# Editing a nanobody against replication control protein PrgN

The target is replication control protein PrgN: MRIKNYVYSHAINAFIIGYLGMSVEVFCELYNFKQGTLSSWVTREREVADLPVSFLYALSLAAGEPMDQVYNRLCVYEEEYKNYRKLASKKKKKYLDTE

The starting nanobody, numbered sequentially along its chain, is: EVQLVESGGGVVQPGGSLRLSCAASGFTFEFYGMYWYRQAAGIERELIAAIDFRGNAEYVDSVKGRFTISRDNSENTMYLQMNSLRAEDTGLYYCARPFAIVLYTTDPDLIRSWGQGTLVTVSS

Modelled complex:
């Protein structure tokens, strides 16, 4: 069985789904966010620096971590995705799509 | 500057044990999953064990039950306890740091950082 690589395309998804281990739907229900709002942040590539403080606070409560640690983790995830996109762009130019 | 430094390799008899360490610096260790790869002569590196930031471990079938991956986030160190070693376990063992946004992968192109490797030789 072949393991498929999965890359979170936004720090929000990496944090909620990857780090917290919960669905975005459940997170939104527990912390009173609209799922469409978070979806819009993801699809429009809203920067971590522009996320509402109330959302960072909700992540802090969910993770049981201080807000500065939450912000630092989100920033690392954002930078990691940017670096991943650079790598993926180089491979796309070198190799044609295989799938 | 990111550094991953493996240690603990050596020569052992079949059935023996070794404990490998990977000392990490230059990044926030607790934010990353960490992997062990190995490379036998003439073969590409293969993933053998992975551990996520919470300590959950995954293994390939060939080492399951014999190898144990672990981590100590306070010491920025990952370990591989290798028991019941066999001749086919001989090779260079690398610790590896994937992108923090990657959900478990065997693709070495998704590895951001590699250690220099530590040699394990199992010979009778």
């Amino acid at each position: 069985m072949r393991i498929k690589n999965y890359v979170y395309s936004h720090a929000i998804n990496a944090f909620i789904i990857g780090y917290l281990g919960m669905s975005v739907e459940v997170f939104c229900e527990l912390y009173n966010f609209k799922q469409g709002t978070l979806s819009s942040w993801v699809t429009r590539e809203r920067e971590v620096a522009d996320l509402p403080v109330s959302f960072l606070y909700a992540l802090s409560l969910a993770a049981g971590e201080p807000m500065d640690q939450v912000y630092n983790r989100l920033c690392v995830y954002e930078e990691e995705y940017k670096n991943y996109r650079k790598l993926a762009s180089k491979k796309k130019k070198k190799y044609l799509d295989t799938e | 500057e990111v550094q991953l430094v493996e240690s603990g390799g050596g020569v052992v008899q079949p059935g023996g044990s070794l404990r490998l360490s990977c000392a990490a610096s230059g990044f926030t260790f607790e934010f990353y999953g960490m992997y062990w790869y190995r490379q036998a002569a003439g073969i590409e590196r293969e993933l053998i064990a992975a551990i996520d930031f919470r300590g959950n471990a995954e293994y390939v079938d060939s080492v399951k039950g014999r190898f144990t991956i672990s981590r100590d986030n306070s010491e920025n160190t990952m370990y591989l306890q290798m028991n019941s070693l066999r001749a086919e376990d001989t090779g260079l063992y690398y610790c590896a740091r994937p992108f923090a946004i990657v959900l478990y992968t065997t693709d070495p192109d998704l590895i951001r950082s590699w250690g220099q490797g530590t040699l394990v030789t199992v010979s009778s």

Every structure and binding verdict here comes from computation, not experiment.

## Mutant 1: Arg54Lys, Tyr104His

With lysine in place of Arg54 and histidine in place of Tyr104, the predicted effect on binding is neutral. Binder Arg54, in CDR2, hydrogen-bonds to the backbone of target Tyr19, while Tyr104, in CDR3, rests against target Ile3. The replacements only graze the target, suggesting that neither contact is decisive here. Neither edit is kept.

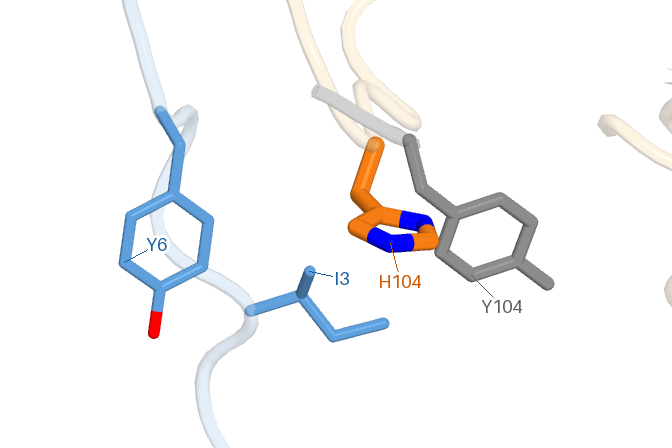
Histidine in place of Tyr104 near target Ile3 and Tyr6, with the old side chain gray, the new one orange and target residues blue. Each close-up shows one of several predicted models, with close polar atoms joined by dashes; the description keeps to bonds found in a majority of the models.

## Mutant 2: Thr106Asp

Carrying aspartate in place of Thr106, the nanobody is predicted to bind more strongly than the starting design. Both versions of this CDR3 residue lie against target Ile3, but binder Leu103 now also reaches target Lys4. The benefit may be indirect, through how the loop settles along the target's N-terminal stretch. Asp106 carries forward.

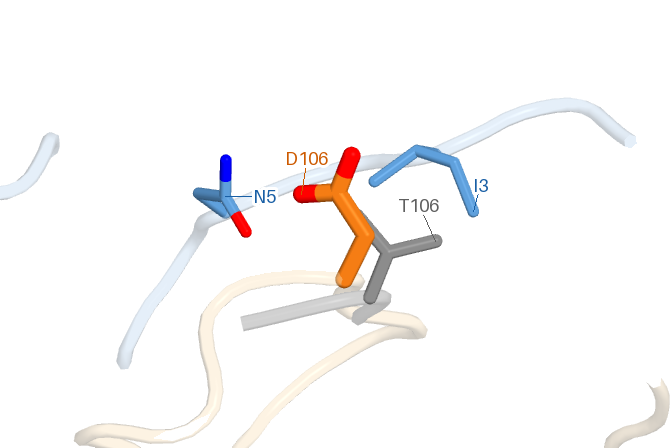
Aspartate in place of Thr106, with target Ile3 and Asn5.

## Mutant 3: Phe31Tyr

With tyrosine in place of Phe31, modelled binding seems about as strong as in the best design so far. This CDR1 ring stays against target Arg73 and Val76, though it leaves Asn72. Retaining an aromatic face probably preserves what matters most. The edit is set aside.

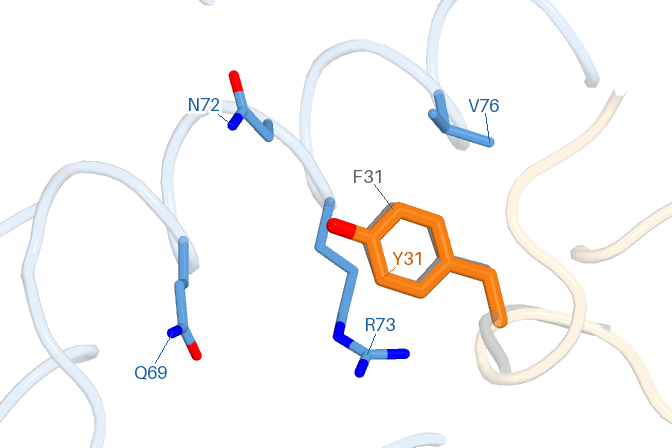
Tyrosine in place of Phe31, with target Gln69, Asn72, Arg73 and Val76.

## Mutant 4: Phe53Ile, Phe99Ile, Ala100His

This mutant has isoleucine in place of both Phe53 and Phe99, and histidine in place of Ala100. It is predicted to bind far more weakly and is dropped. No reliable complex emerges, so only the old contacts offer clues.

Binder Phe53 touches target Gly18 and Tyr19, and Phe99 covers target Glu80, Asn83, Tyr84 and Leu87. Binder Ala100 nestles against target Tyr77 and Glu80, hydrogen-bonding to the latter through its backbone. Crowding by histidine or the loss of either ring could be responsible.

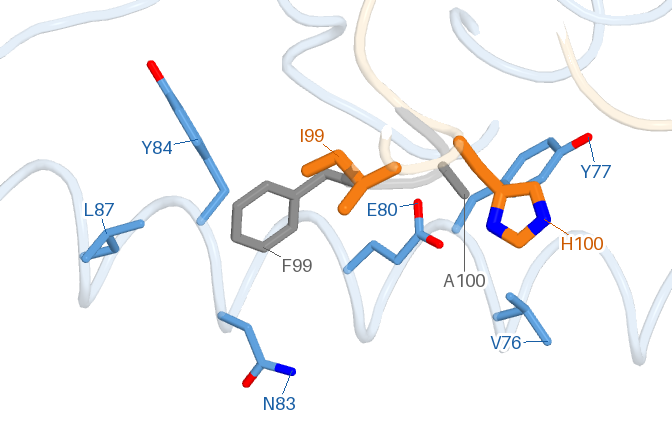
Histidine in place of Ala100 and isoleucine in place of Phe99, with target Tyr77, Glu80, Tyr84 and Leu87.

## Mutant 5: Glu58Asp, Leu103Asp, Thr105Val

Here's what aspartate in place of both Glu58 and Leu103, plus valine in place of Thr105, does: it leaves predicted affinity about unchanged. Binder residue 58 still touches target Met1. Residue 103 loses its packing with target Lys4, Tyr6 and Tyr8 but retains a backbone hydrogen bond to Tyr6, so the leucine side chain looks dispensable. Valine, lacking a hydroxyl, gives up the hydrogen bond to target Asn5. None is kept.

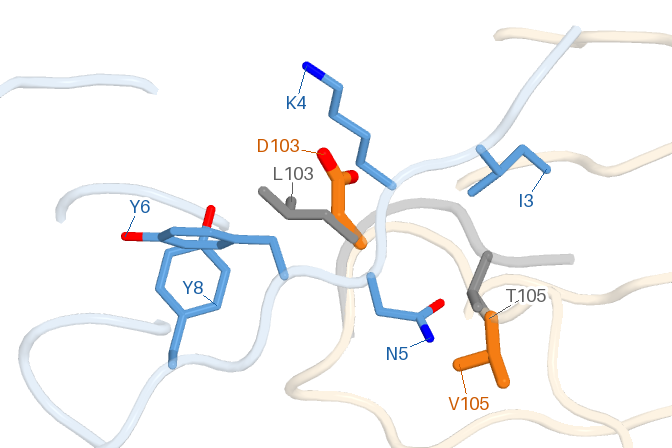
Aspartate in place of Leu103 and valine in place of Thr105, with target Lys4, Asn5, Tyr6 and Tyr8.

## Mutant 6: Arg54Glu, Tyr59Val, Asp106Glu

Looking at glutamate in place of both Arg54 and Asp106, with valine in place of Tyr59, the computed verdict is unfavorable. Binder residues 54 and 59 lose hydrogen bonds to the backbones of target Tyr19 and Met1, respectively, and the longer Glu106 only skims target Ile3. Any of these losses could contribute, and the set is discarded.

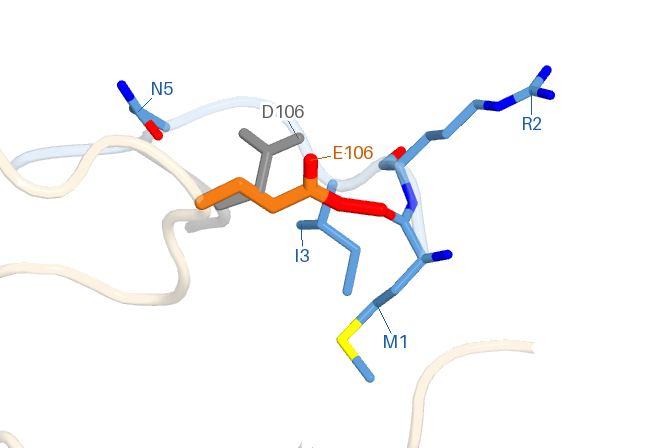
Glutamate in place of Asp106, with target Met1, Arg2, Ile3 and Asn5.

## Mutant 7: Phe31Tyr, Leu103Gly

For tyrosine in place of Phe31 together with glycine in place of Leu103, the computed call is favorable. Binder Tyr31 leans on target Arg73 and Val76, while Gly103 sheds leucine's packing but keeps the backbone bond to target Tyr6. Binder Arg54 also settles against target Tyr19 and Leu20.

Tyr31 alone is neutral in mutant 3, which points to glycine or to the combination. Glycine's flexibility may let CDR3 sit more comfortably. Both edits carry forward.

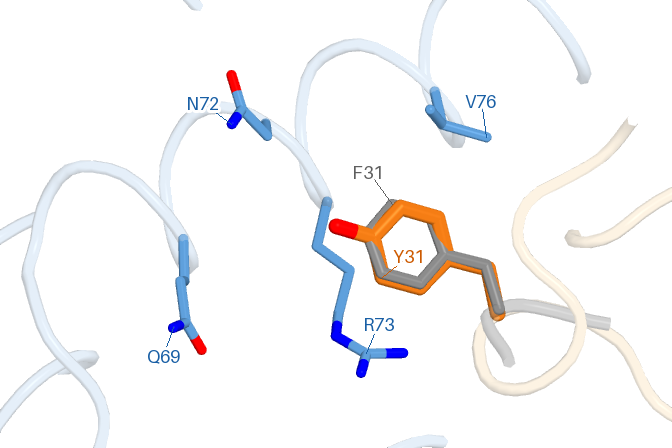
Tyrosine in place of Phe31, beside target Gln69, Asn72, Arg73 and Val76.

## Mutant 8: Arg54Met, Phe99Lys

Carrying methionine in place of Arg54 and lysine in place of Phe99, the nanobody is expected to bind far more weakly than the best design so far. Its placement is too uncertain to read contacts from. Methionine cannot reproduce arginine's hydrogen bond to the target backbone, and lysine brings charge where a ring lay against target Asn83, Tyr84 and Leu87. Either could hurt, and neither is kept.

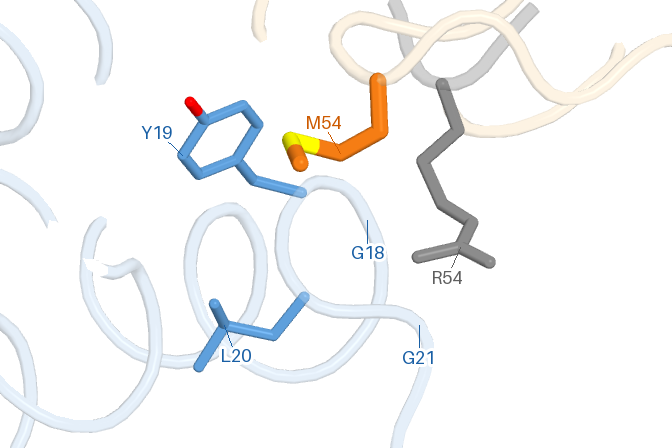
Methionine in place of Arg54, with target Gly18, Tyr19, Leu20 and Gly21.

## Mutant 9: Phe99His, Ile101Leu

With histidine in place of Phe99 and leucine in place of Ile101, modelled binding seems far weaker. Binder His99 gains a hydrogen bond to target Glu80 but leaves Asn83 and Tyr84. Binder Leu101 reaches target Ala14 but leaves Val7 and Tyr84. Between them, Ala100 loses its backbone bond to target Glu80. The new contacts apparently cannot repay the disturbed fit, and the pair is dropped.

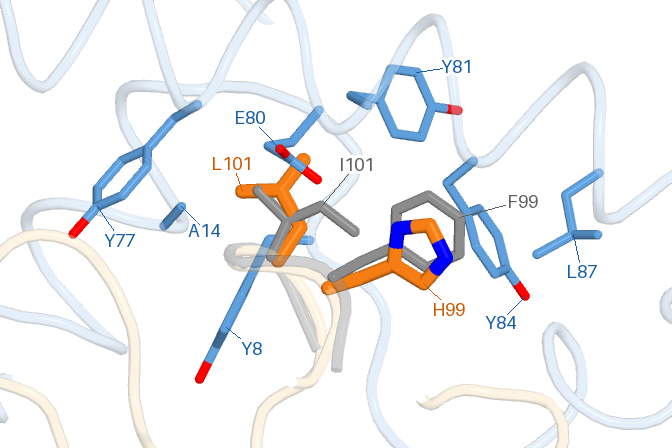
Leucine in place of Ile101 and histidine in place of Phe99, with target Ala14, Glu80, Tyr84 and Leu87.

## Mutant 10: Glu30Ser, Tyr59Leu, Arg112Ser

This mutant puts serine in place of both Glu30 and Arg112, and leucine in place of Tyr59. It is predicted to bind more strongly, although none of the new residues holds a lasting target contact.

Binder Arg112 gives up its salt bridge to target Glu80, and binder Arg97 takes over. Meanwhile, binder Ile101 extends its packing to target Ala14. A better-seated CDR3 is a plausible explanation, but no single edit can claim the credit. All three carry forward.

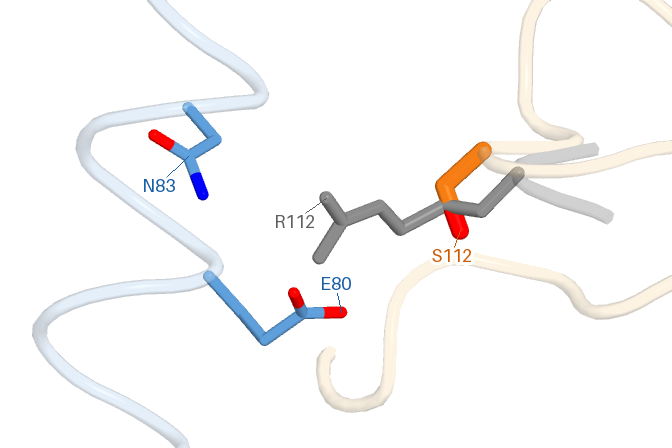
Serine in place of Arg112, with target Glu80 and Asn83.

## Mutant 11: Tyr32Phe, Ile101Tyr, Asp107Gly

Putting phenylalanine in place of Tyr32, tyrosine in place of Ile101 and glycine in place of Asp107 sharply lowers predicted affinity. Binder Phe32 lacks the hydroxyl that bonded to target Glu80. Binder Tyr101 abandons target Tyr77, Tyr81 and Tyr84, lying against Tyr8 and Gly18. Glycine forfeits a salt bridge to target Lys93 and a hydrogen bond to Tyr95. Each loss could matter, and the set is rejected.

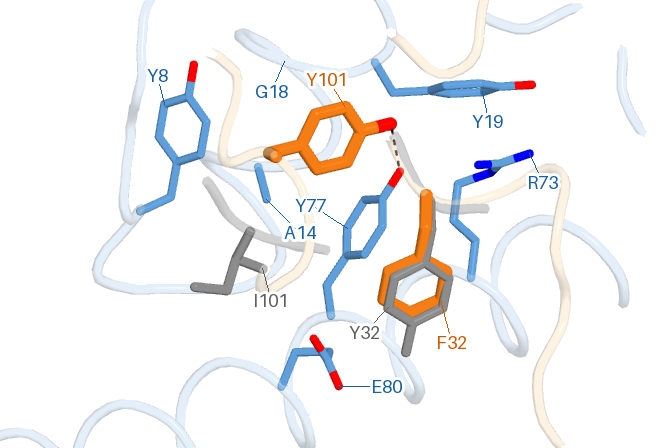
Tyrosine in place of Ile101 and phenylalanine in place of Tyr32, with target Tyr8, Gly18, Tyr77 and Glu80.

## Mutant 12: Tyr31His, Asp106Ser, Asp107Glu

Looking at histidine in place of Tyr31, serine in place of Asp106 and glutamate in place of Asp107, the predicted verdict is strongly unfavorable. Binder His31 hydrogen-bonds to target Arg73 but leaves Val76, and Ser106 retains only the backbone bond to target Asn5. Binder Glu107 keeps its charge yet loses target Lys93 and Tyr95, hinting that length matters there. None is kept.

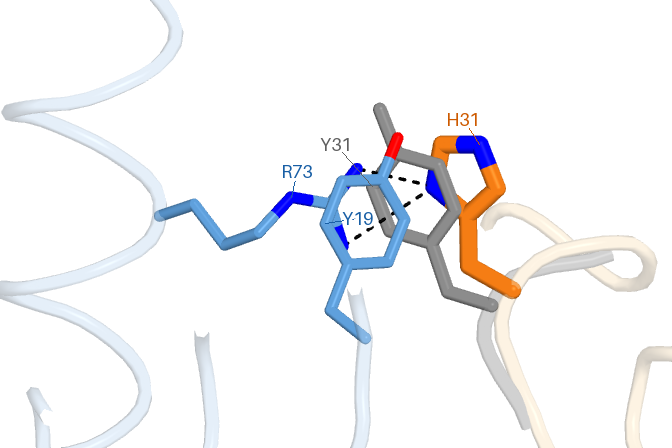
Histidine in place of Tyr31, with target Tyr19 and Arg73 and the old binder overlaid on the new pose.

## Mutant 13: Tyr31Arg, Arg54Trp, Gly103Glu

For arginine in place of Tyr31, tryptophan in place of Arg54 and glutamate in place of Gly103, the computed call is strongly unfavorable. Without a trustworthy complex, contacts cannot settle why. Binder Arg31 might repel target Arg73, tryptophan might forfeit the bond to target Tyr19, and glutamate adds bulk near target Tyr6. The edits are discarded.

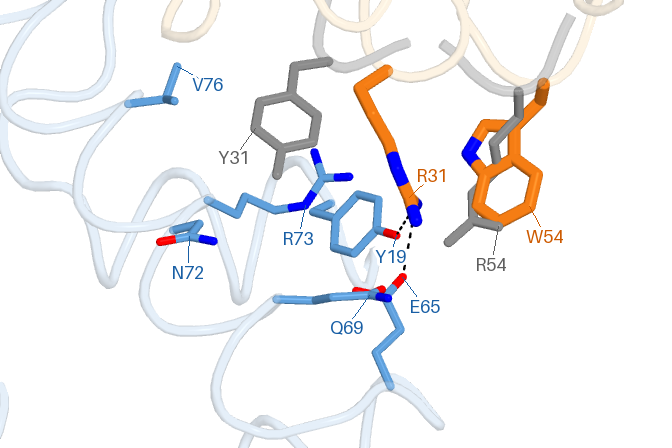
Arginine in place of Tyr31 and tryptophan in place of Arg54, with target Tyr19, Asn72, Arg73 and Val76.

## Mutant 14: Ile101Tyr

Carrying only tyrosine in place of Ile101, the nanobody is predicted to be a far weaker binder. Isoleucine fits among target Val7, Ala14, Tyr77, Glu80, Tyr81 and Tyr84 while pairing its backbone with target Tyr8. Tyrosine keeps several neighbors but loses Ala14, Tyr77 and that backbone bond. The ring is probably too large to seat in this mostly hydrophobic pocket. Ile101 stays.

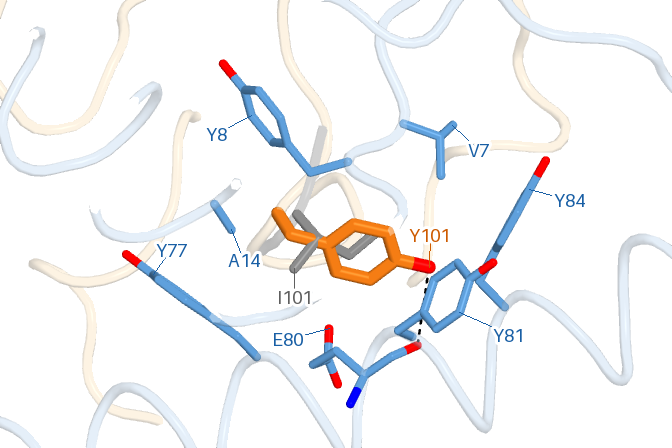
Tyrosine in place of Ile101, with target Val7, Tyr8, Ala14, Tyr77, Tyr81 and Tyr84.

## Mutant 15: Tyr31Asp

With aspartate in place of Tyr31, modelled binding seems far weaker than in the best design so far. Aspartate forms a salt bridge with target Arg73 but loses the ring's packing against Arg73 and Val76, and some CDR3 contacts slip too. This patch apparently values broad nonpolar contact over charge pairing, perhaps because stripping water from a carboxylate is costly. Tyr31 stays.

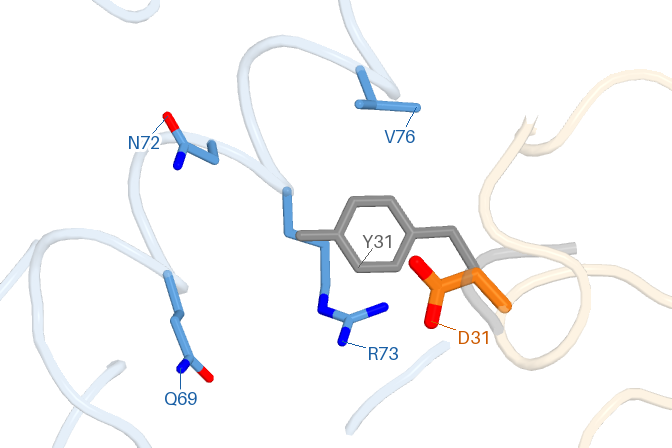
Aspartate in place of Tyr31, with target Gln69, Asn72, Arg73 and Val76.

## Mutant 16: Thr28Ile

This mutant has isoleucine in place of Thr28. It is expected to bind about as strongly as the best design so far. This CDR1 threonine makes no persistent target contact, and isoleucine merely brushes target Asn72 and Val76. Despite small shifts elsewhere, the position looks peripheral, and the edit is not adopted.

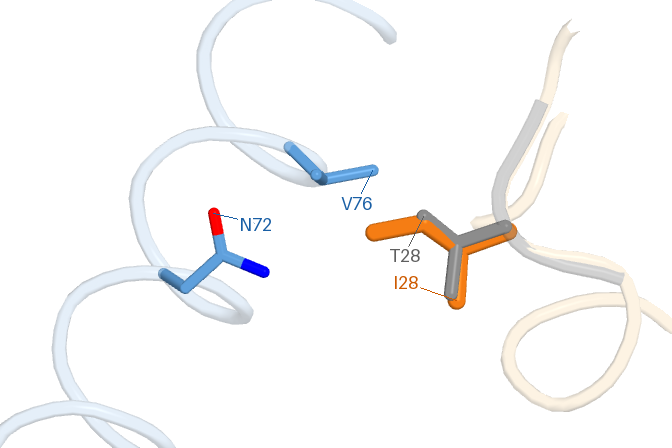
Isoleucine in place of Thr28, with target Asn72 and Val76.

## Mutant 17: Arg97Leu, Thr105Ser, Asp107Asn

Here's what leucine in place of Arg97, serine in place of Thr105 and asparagine in place of Asp107 do: they lower predicted affinity. Binder Ser105 preserves the hydrogen bond to target Asn5. The likelier costs are the lost salt bridges, from Arg97 to target Glu80 and from Asp107 to target Lys93, though their effects cannot be separated. The set is dropped.

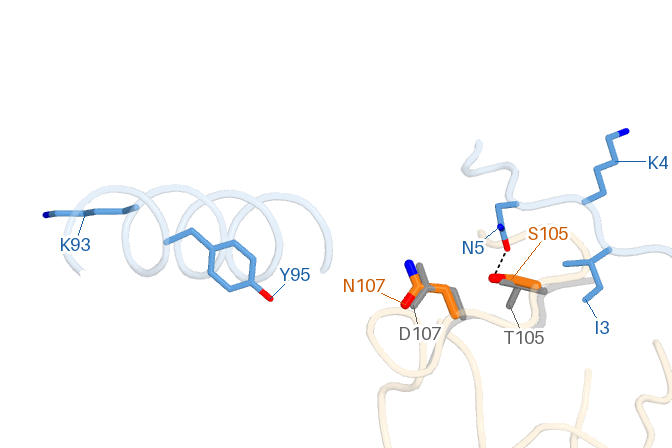
Serine in place of Thr105 and asparagine in place of Asp107, with target Asn5, Lys93 and Tyr95.

## Mutant 18: Arg54Met, Gly103Tyr

Looking at methionine in place of Arg54 and tyrosine in place of Gly103, the computed verdict is strongly unfavorable. Binder Tyr103 gains packing with target Lys4 and Tyr8 and a backbone bond to Tyr6. However, binder Met54 lets go of target Tyr19, Ile101 of target Ala14, and Asp107 of target Tyr95. The local gains may come at the expense of the wider fit. Neither edit is kept.

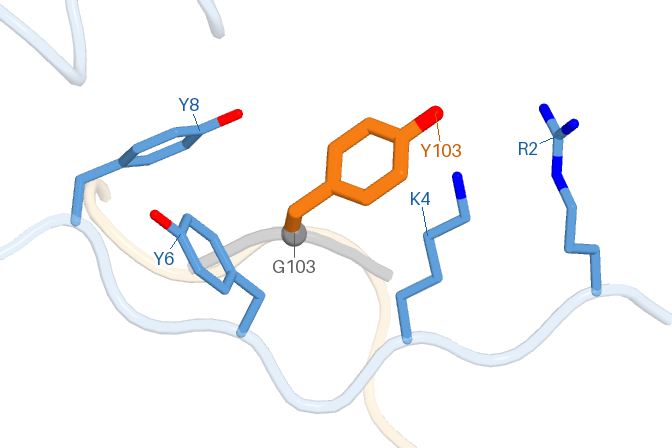
Tyrosine in place of Gly103, with target Arg2, Lys4, Tyr6 and Tyr8.

## Mutant 19: Tyr31Gln, Asp107Ile

For glutamine in place of Tyr31 and isoleucine in place of Asp107, the predicted effect is strongly unfavorable. Binder Gln31 touches target Arg73 but misses Val76, as histidine and aspartate do. Binder Ile107 lies against target Asn5 and Tyr95 but cannot supply aspartate's salt bridge or hydrogen bond. Both changes plausibly contribute, and both are rejected.

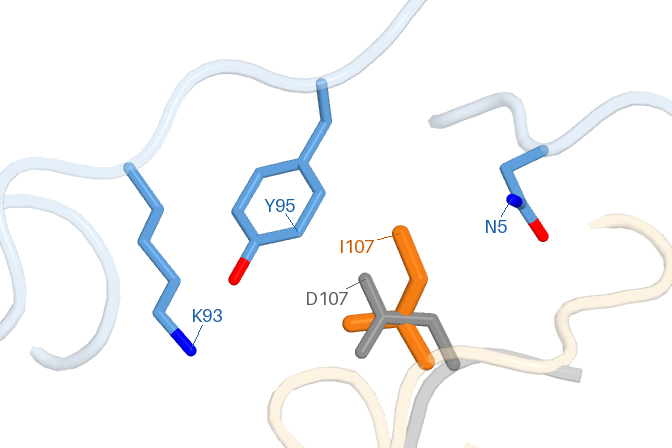
Isoleucine in place of Asp107, with target Asn5, Lys93 and Tyr95.

## The resulting design and what PrgN wants

The best design overall is mutant 10, carrying Ser30, Tyr31, Leu59, Gly103, Asp106 and Ser112. It is predicted to bind far better than the start, with a confidently modelled interface.

Its sequence is: EVQLVESGGGVVQPGGSLRLSCAASGFTFSYYGMYWYRQAAGIERELIAAIDFRGNAELVDSVKGRFTISRDNSENTMYLQMNSLRAEDTGLYYCARPFAIVGYTDDPDLISSWGQGTLVTVSS

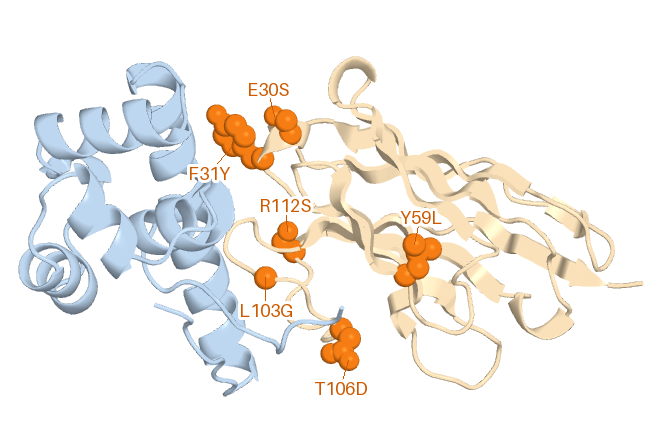
The whole final complex, with the target pale blue, the binder pale orange and side chains that differ from the start as orange spheres.

The predictions favor a closely fitted CDR3 core: isoleucine at 101 in the target's tyrosine-lined pocket, small alanine at 100, and phenylalanine at 99 against target Tyr84 and Leu87. In CDR1, they favor tyrosine or phenylalanine at 31, covering target Arg73 and Val76. The evidence is cleanest at 31 and 101, where single edits isolate the effects.

Around that core, the favored design meets target Glu80 with binder Tyr32 and Arg97, and target Lys91 and Lys93 with aspartates at 107 and 109. Short polar residues at 105 and 106 hydrogen-bond to target Asn5, glycine suits 103, and binder Phe53 and Arg54 hold target Tyr19.

The predictions argue against a bulky ring at 101 or a small charged residue at 31. More tentatively, since those edits come in groups, they disfavor replacing Phe99 or Asp107. A new salt bridge or hydrogen bond is not expected to help if it costs the existing packing.